# Designing a minibinder against ParE

The target is a putative plasmid stabilization protein, ParE, from Gammaproteobacteria, possibly a single domain of it: MAAAKAKFTLSARADLAEIKCYSLEQWGPLQAKSYLHTIKQATELLAEQPRLGKARPDIKINAYSFPVKSHVIYYLAYPEYITVFAVLGESMLPKPHLETRLTN

The starting binder has 81 residues: SARRTISYIAYVVWDLFEDMFELVDEFADLVEELRRRGGSPEEIRELFEEFFSVLYRMTRIYIRVIMKFVEKLLEKIEEEQ

Predicted starting complex, target first:
Amino acid sequence: MAAAKAKFTLSARADLAEIKCYSLEQWGPLQAKSYLHTIKQATELLAEQPRLGKARPDIKINAYSFPVKSHVIYYLAYPEYITVFAVLGESMLPKPHLETRLTN
Amino acid sequence: SARRTISYIAYVVWDLFEDMFELVDEFADLVEELRRRGGSPEEIRELFEEFFSVLYRMTRIYIRVIMKFVEKLLEKIEEEQ
């Protein structure tokens, strides 16, 4: 299974905004930009090689997770793309944050 | 310095607009795909509700950060007086 593009759900966009804002508060603009760039580069890599992530059949049959720094990227793999549906802190419990995002 | 803080606030405000434009683009694509699949009025309503909920959440997050930097700016102005 290979994908060429990373797509983001609306909720994943909000997750990225929260991470960016937290990073701006804690470390300032240079570090926040670098951190978000690292996450975006990871999503591009996962779009090309979706199986780099850990399979998460406990969430959904085509779901995967991939750690980046202090966060975990959660995504669905499709033949031509991936869909990032969450980017959560590594210490956050995934279940409460994911239950409503995958009922669509 | 106050000038540096003002520049940072402007950067964050610009960044909010960039994120909002990206969100609108993703939303427009989702609406068109749902329309093309013959989505029901209820499904379309739910997509709009999700969009505005996310937009509100993002705006609140950004405003919180912007106001923290505004408070920092006010502190620097007081130090200069």
């Amino acid at each position: 299974m290979a994908a060429a593009k990373a797509k983001f759900t609306l909720s994943a966009r909000a997750d990225l905004a929260e991470i960016k804002c937290y990073s701006l508060e804690q470390w300032g603009p240079l570090q926040a930009k670098s951190y978000l760039h690292t996450i975006k580069q990871a999503t591009e890599l996962l779009a090309e090689q979706p199986r780099l992530g850990k399979a998460r059949p406990d969430i959904k049959i085509n779901a995967y997770s991939f750690p980046v720094k202090s966060h975990v990227i959660y995504y669905l793999a499709y033949p031509e793309y991936i869909t990032v549906f969450a980017v959560l802190g590594e210490s956050m419990l995934p279940k409460p944050h994911l239950e409503t995002r995958l009922t669509n | 310095s106050a000038r540096r803080t003002i520049s940072y606030i402007a950067y964050v405000v610009w960044d909010l607009f960039e994120d909002m434009f990206e969100l609108v683009d993703e939303f427009a694509d989702l609406v068109e795909e749902l329309r093309r699949r013959g989505g029901s009025p209820e499904e379309i309503r739910e997509l709009f509700e999700e969009f505005f909920s996310v937009l509100y959440r993002m705006t609140r997050i950004y405003i919180r950060v912007i106001m923290k930097f505004v408070e920092k700016l006010l502190e620097k102005i007081e130090e200069e007086q």

The site is mostly helical. Along it the target presents nonpolar Leu10, Ala14, Ala17, Cys21, Leu24 and Pro29, interspersed with positive Arg13 and Lys20 and negative Asp15, Glu18 and Glu25. The binder meets this surface with two helices. All structures and outcomes here are computational predictions, plausible but not measured or verified by experiment.

Each candidate makes one substitution in the working design, the best binder so far.

## Candidate 1: F51Q

F51Q makes the binder much less likely to bind, by the model. Phe51, on binder helix 2, only grazes target Leu10, yet with glutamine the model cannot place the binder reliably. So light a contact hardly explains this; the ring may also support the binder's own hydrophobic core.

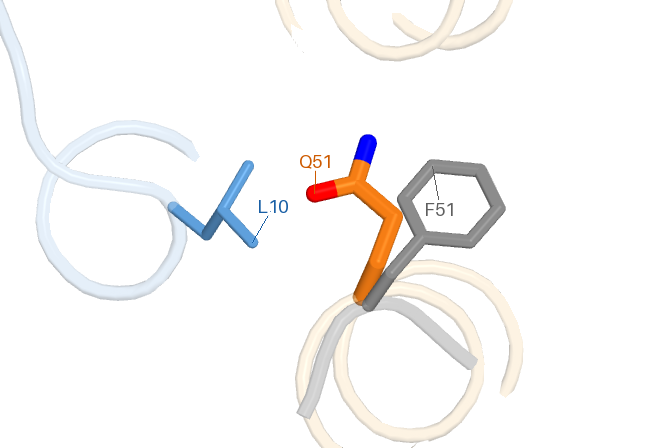
F51Q near target Leu10, with the variant laid onto the earlier design's pose, the old side chain gray, the new one orange and target residues blue. Here and below, any dashes link polar atoms that lie close in one sampled model; only those that persist from model to model count as bonds in the text.

## Candidate 2: E22W

With E22W, the model rates binding as less likely. Glu22, on binder helix 1, forms a salt bridge with target Arg13, whereas tryptophan finds no lasting contact. The cost could come from the lost pairing or from a bulky ring at a polar position.

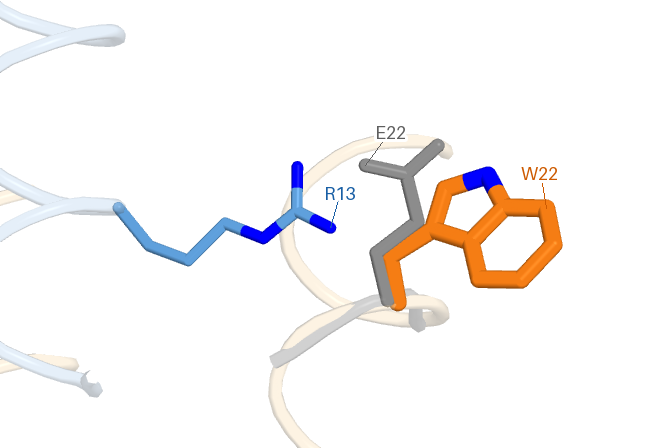
E22W beside target Arg13.

## Candidate 3: V54A

The V54A candidate is more likely to bind, by the model, and becomes the working design. Position 54, on binder helix 2, rests against target Leu10 as either valine or alanine, but binder Phe27 and Phe51 now pack against that leucine too. The smaller side chain probably lets Leu10 settle between the helices, within reach of both rings.

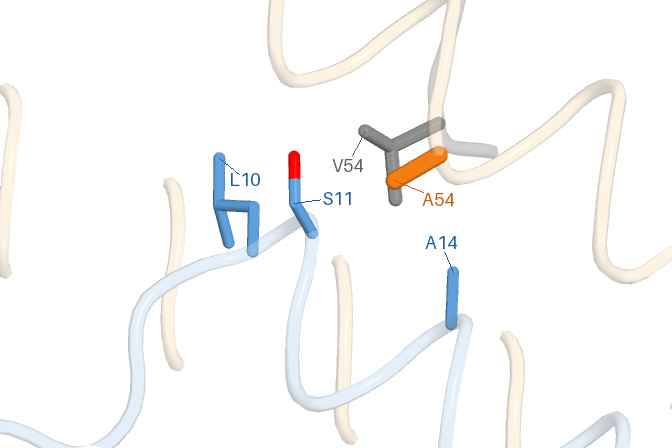
V54A with target Leu10, Ser11 and Ala14.

## Candidate 4: F51Y

F51Y lowers the modelled likelihood of binding. Binder Phe51 now sits against target Leu10, and tyrosine keeps only a glancing contact. Together with the glutamine result, this suggests that the position wants a wholly nonpolar side chain, with even an added hydroxyl unwelcome.

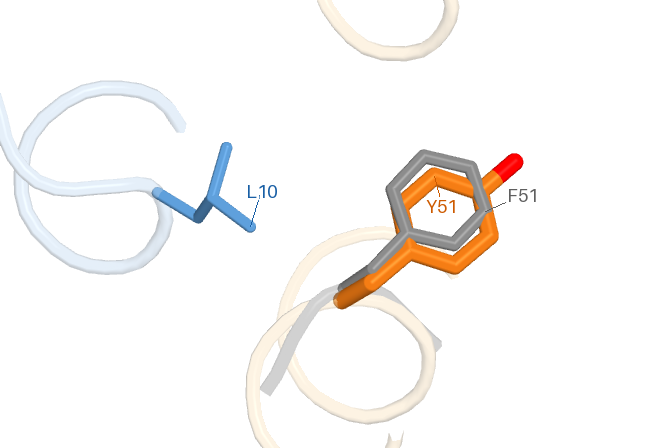
F51Y beside target Leu10.

## Candidate 5: Y8E

By the model, Y8E leaves the chance of binding about the same, so Tyr8 stays. Tyrosine and glutamate both lie against target Pro29 from this spot early in binder helix 1, although binder Phe51 loses its hold on Leu10 in the variant. An aromatic ring seems unnecessary at this edge of the site.

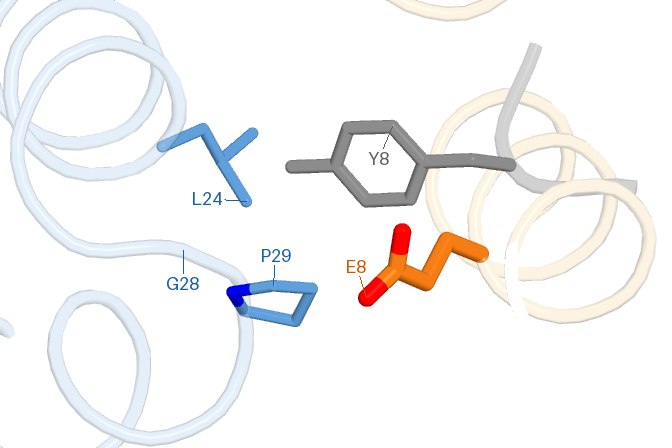
Y8E with target Leu24, Gly28 and Pro29.

## Candidate 6: V65W

Binding becomes far less likely in the model with V65W. Val65, on binder helix 2, fits against target Cys21 and Glu25. With tryptophan no dependable arrangement of the complex emerges, presumably because the large ring has too little room.

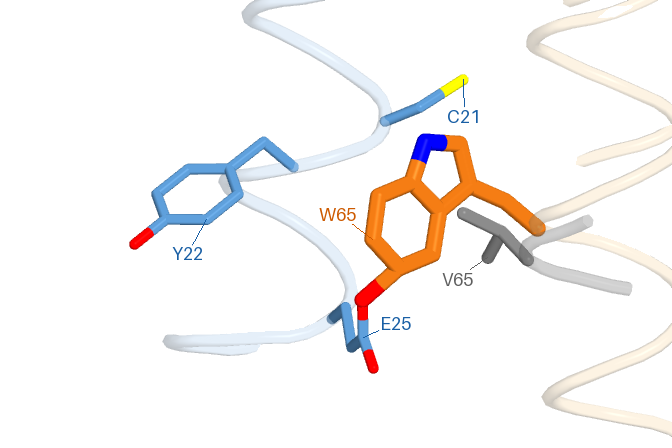
V65W with target Cys21, Tyr22 and Glu25.

## Candidate 7: R57E

R57E is predicted to make binding much less likely. Arg57, on binder helix 2, forms salt bridges with target Asp15 and Glu18, hydrogen-bonds to the Ser11 backbone and lies over Ala14. Glutamate leaves the binder's placement uncertain. Reversing the charge probably turns attraction to the acidic pair into repulsion, outweighing any relief from removing a positive charge near target Arg101.

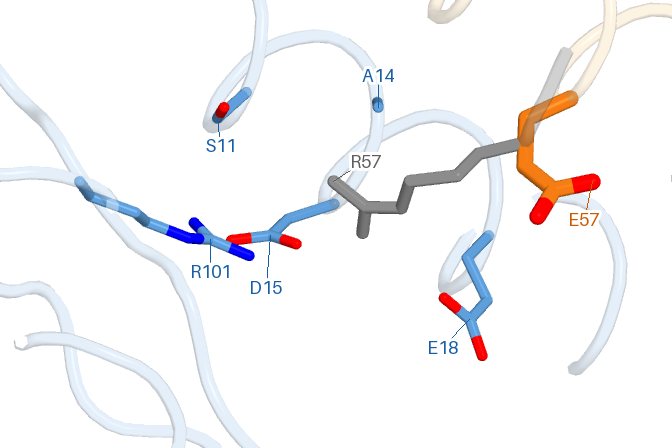
R57E with target Ser11, Ala14, Asp15, Glu18 and Arg101.

## Candidate 8: E50R

The model finds the E50R candidate far less likely to bind. Glu50, on binder helix 2, contacts target Leu10 and accepts a hydrogen bond from the Ser11 backbone. Arginine merely brushes Leu10 and Asn104, and binder Phe51 also slips off Leu10. Arginine's side chain cannot replace a carboxylate as an acceptor, which may unsettle this whole corner.

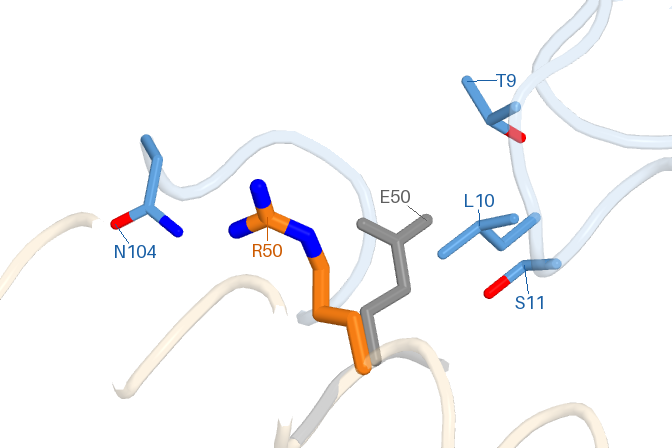
E50R with target Thr9, Leu10, Ser11 and Asn104.

## Candidate 9: F27M

F27M yields a design that is less likely to bind, by the model. Phe27, on binder helix 1, presses against target Leu10; methionine only skims it, and the contact from binder Phe51 fades as well. Both side chains are hydrophobic, so the ring's rigid shape may be what holds the pocket together.

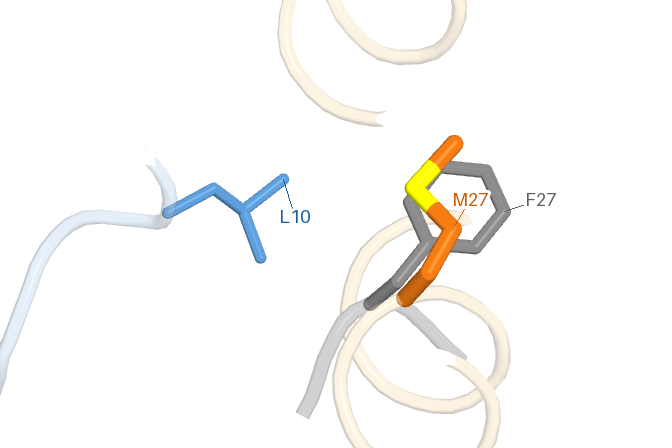
F27M beside target Leu10.

## Candidate 10: V65A

For V65A, the computed likelihood of binding falls. Alanine keeps binder Val65's contacts with target Cys21 and Glu25, and binder Arg57 gains packing against Asp15, so the contacts alone do not explain the drop. Given the tryptophan result, valine may be about the size that fills this space.

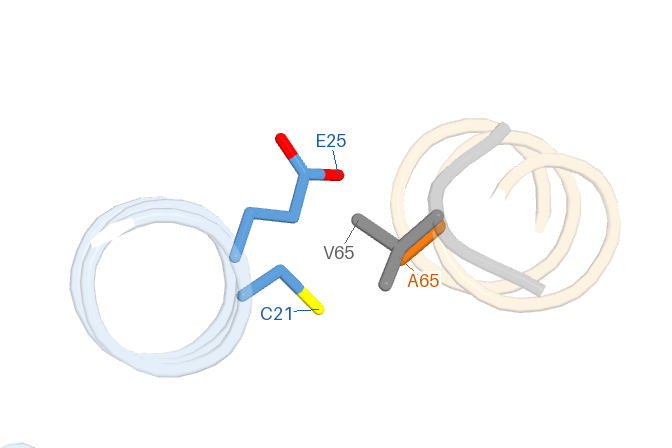
V65A with target Cys21 and Glu25.

## Candidate 11: M58E

M58E sharply reduces the chance of binding in the model. Met58, on binder helix 2, covers target Ala17, and the glutamate variant has no trustworthy bound position. Burying a charge against this nonpolar patch would mean shedding water with little in return.

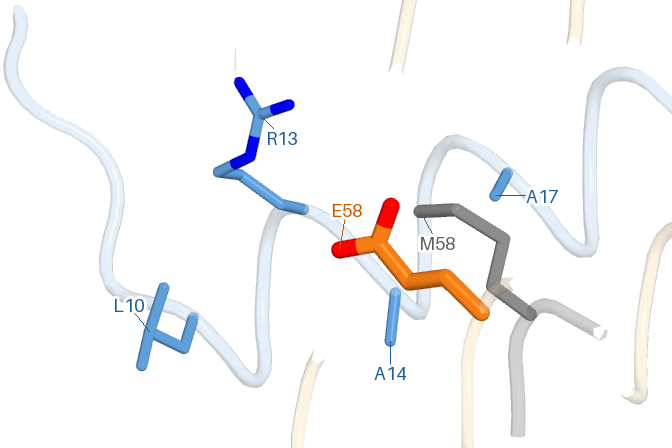
M58E with target Leu10, Arg13, Ala14 and Ala17.

## Candidate 12: Y62F

Y62F makes the design more likely to bind, by the model, and is carried forward alongside V54A. Tyr62, on binder helix 2, lies against target Cys21, while phenylalanine reaches Ala17 as well. Binder Met58 adds a contact with Ala14, though binder Lys68 loses its salt bridge to Glu25. Removing the hydroxyl probably allows a closer fit against this nonpolar stretch.

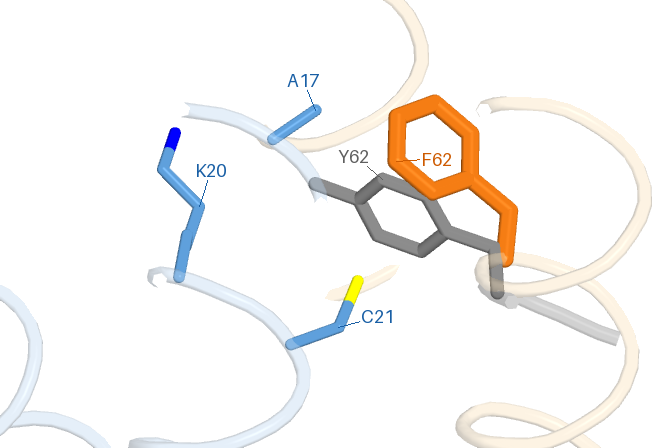
Y62F with target Ala17, Lys20 and Cys21.

## Candidate 13: E22Q

The E22Q candidate is about as likely to bind as the working design, by the model, and is not kept. Binder Glu22's salt bridge to target Arg13 gives way to a faint contact, while binder Tyr8 leaves Pro29 and binder Glu26 leaves Leu10. This salt bridge therefore looks dispensable, and tryptophan's earlier penalty more plausibly reflects its bulk or hydrophobicity.

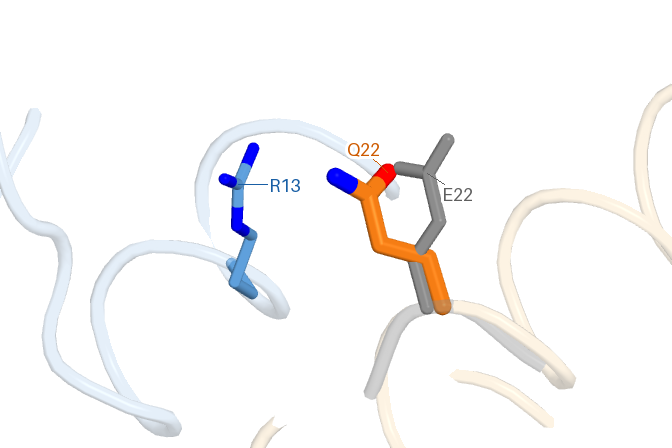
E22Q beside target Arg13.

## Candidate 14: D19S

With D19S, predicted binding is much less likely. Asp19, on binder helix 1, forms a salt bridge with target Lys20, which serine replaces with a hydrogen bond. New contacts from binder Val12 to target Leu24 and from binder Asp15 to Lys20 do not compensate. Here the negative charge itself appears to matter.

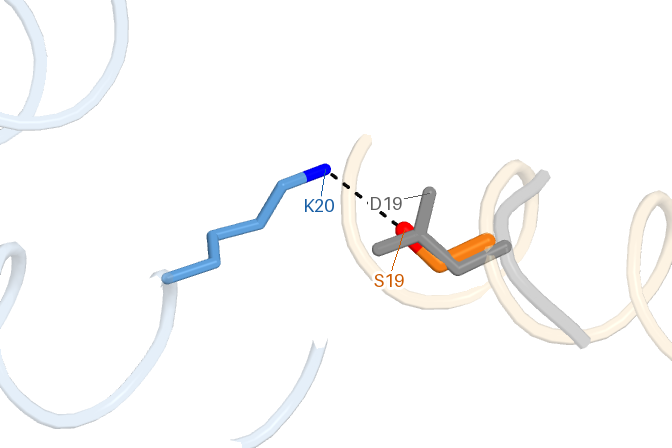
D19S beside target Lys20.

## Candidate 15: M58I

M58I leaves the binder less likely to bind, according to the model. Isoleucine contacts target Ala14 and Ala17 just as binder Met58 does. Further along, binder Lys68 regains its salt bridge to Glu25 while binder Val65 loses contact with that residue. These shifts offer no clear explanation, but given the glutamate result, the position may need a side chain that is both nonpolar and unbranched.

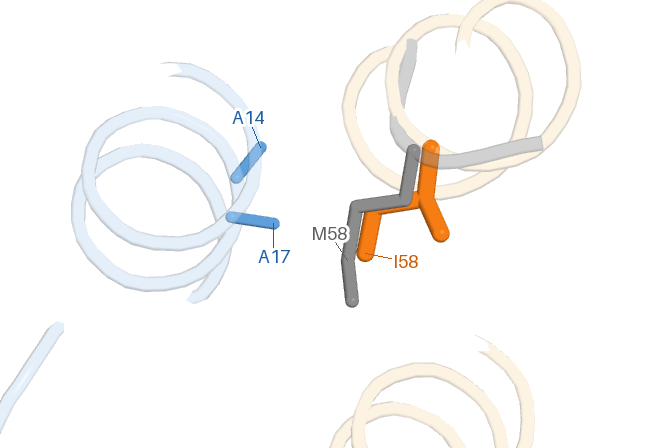
M58I with target Ala14 and Ala17.

## Candidate 16: Y11N

The modelled chance of binding is essentially unchanged by Y11N, and Tyr11 is retained. From binder helix 1, the tyrosine just reaches target Pro29, whereas asparagine makes no consistent contact; binder Lys68 again pairs with Glu25. As with position 8, this end of the helix seems to contribute little.

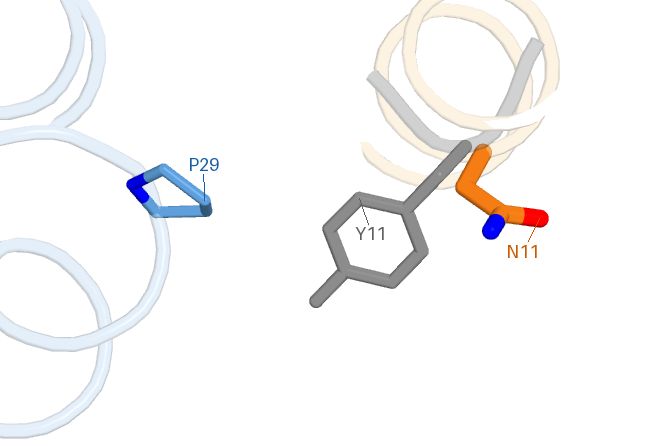
Y11N near target Pro29.

## Candidate 17: I61Y

With I61Y, the binder is neither clearly more nor clearly less likely to bind, by the model, so the working design stands. Ile61, on binder helix 2, contacts target Cys21. Tyrosine keeps that contact, extends to Ala17 and Glu18, and hydrogen-bonds to Glu18. The position has room for a ring, but the added contacts bring no predicted gain, perhaps because water already satisfies the glutamate.

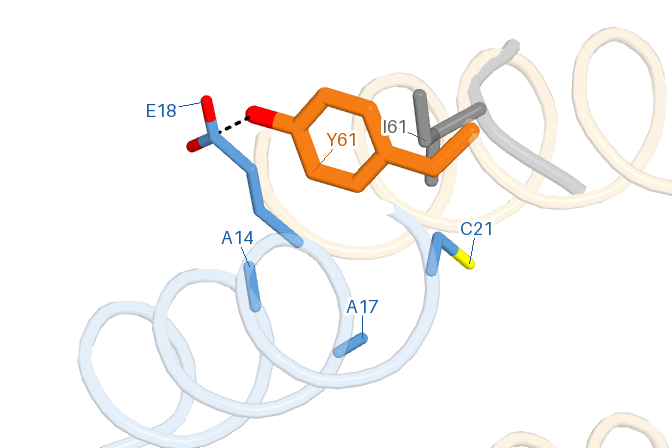
I61Y with target Ala14, Ala17, Glu18 and Cys21.

## The final design

The best design is candidate 12, which carries V54A and Y62F: SARRTISYIAYVVWDLFEDMFELVDEFADLVEELRRRGGSPEEIRELFEEFFSALYRMTRIFIRVIMKFVEKLLEKIEEEQ

By the model, it is far more likely to bind than the starting binder, and its interface is predicted with confidence.

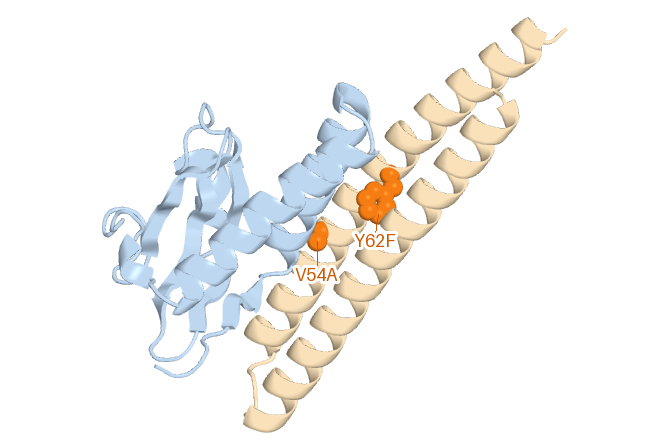
The final complex, with the target pale blue, the binder pale orange and the side chains that differ from the start shown as orange spheres.

## What this target wants from a binder

The predictions favor a pocket around target Leu10, with a small alanine at binder position 54 and phenylalanines at 27 and 51. Binder Leu23 and Leu30 also line it, though neither is varied here. Over target Ala14, Ala17 and Cys21, the predictions favor well-fitted nonpolar side chains: flexible methionine at binder position 58, phenylalanine at 62 and mid-sized valine at 65.

Three charged binder residues appear to anchor this surface: Asp19 against target Lys20, Arg57 against target Asp15 and Glu18, and Glu50 at the backbone of target Ser11. Binder positions 8, 11 and 61 tolerate the alternatives tried, and position 22 accepts glutamine.

The model disfavors polar groups at binder positions 51 and 58, a hydroxyl on the ring at 62, tryptophan at 22 or 65, and neutralizing Asp19 or reversing the charge at 50 or 57. Even hydrophobic replacements at 27, 58 and 65 are predicted to hurt, so shape needs preserving along with chemistry.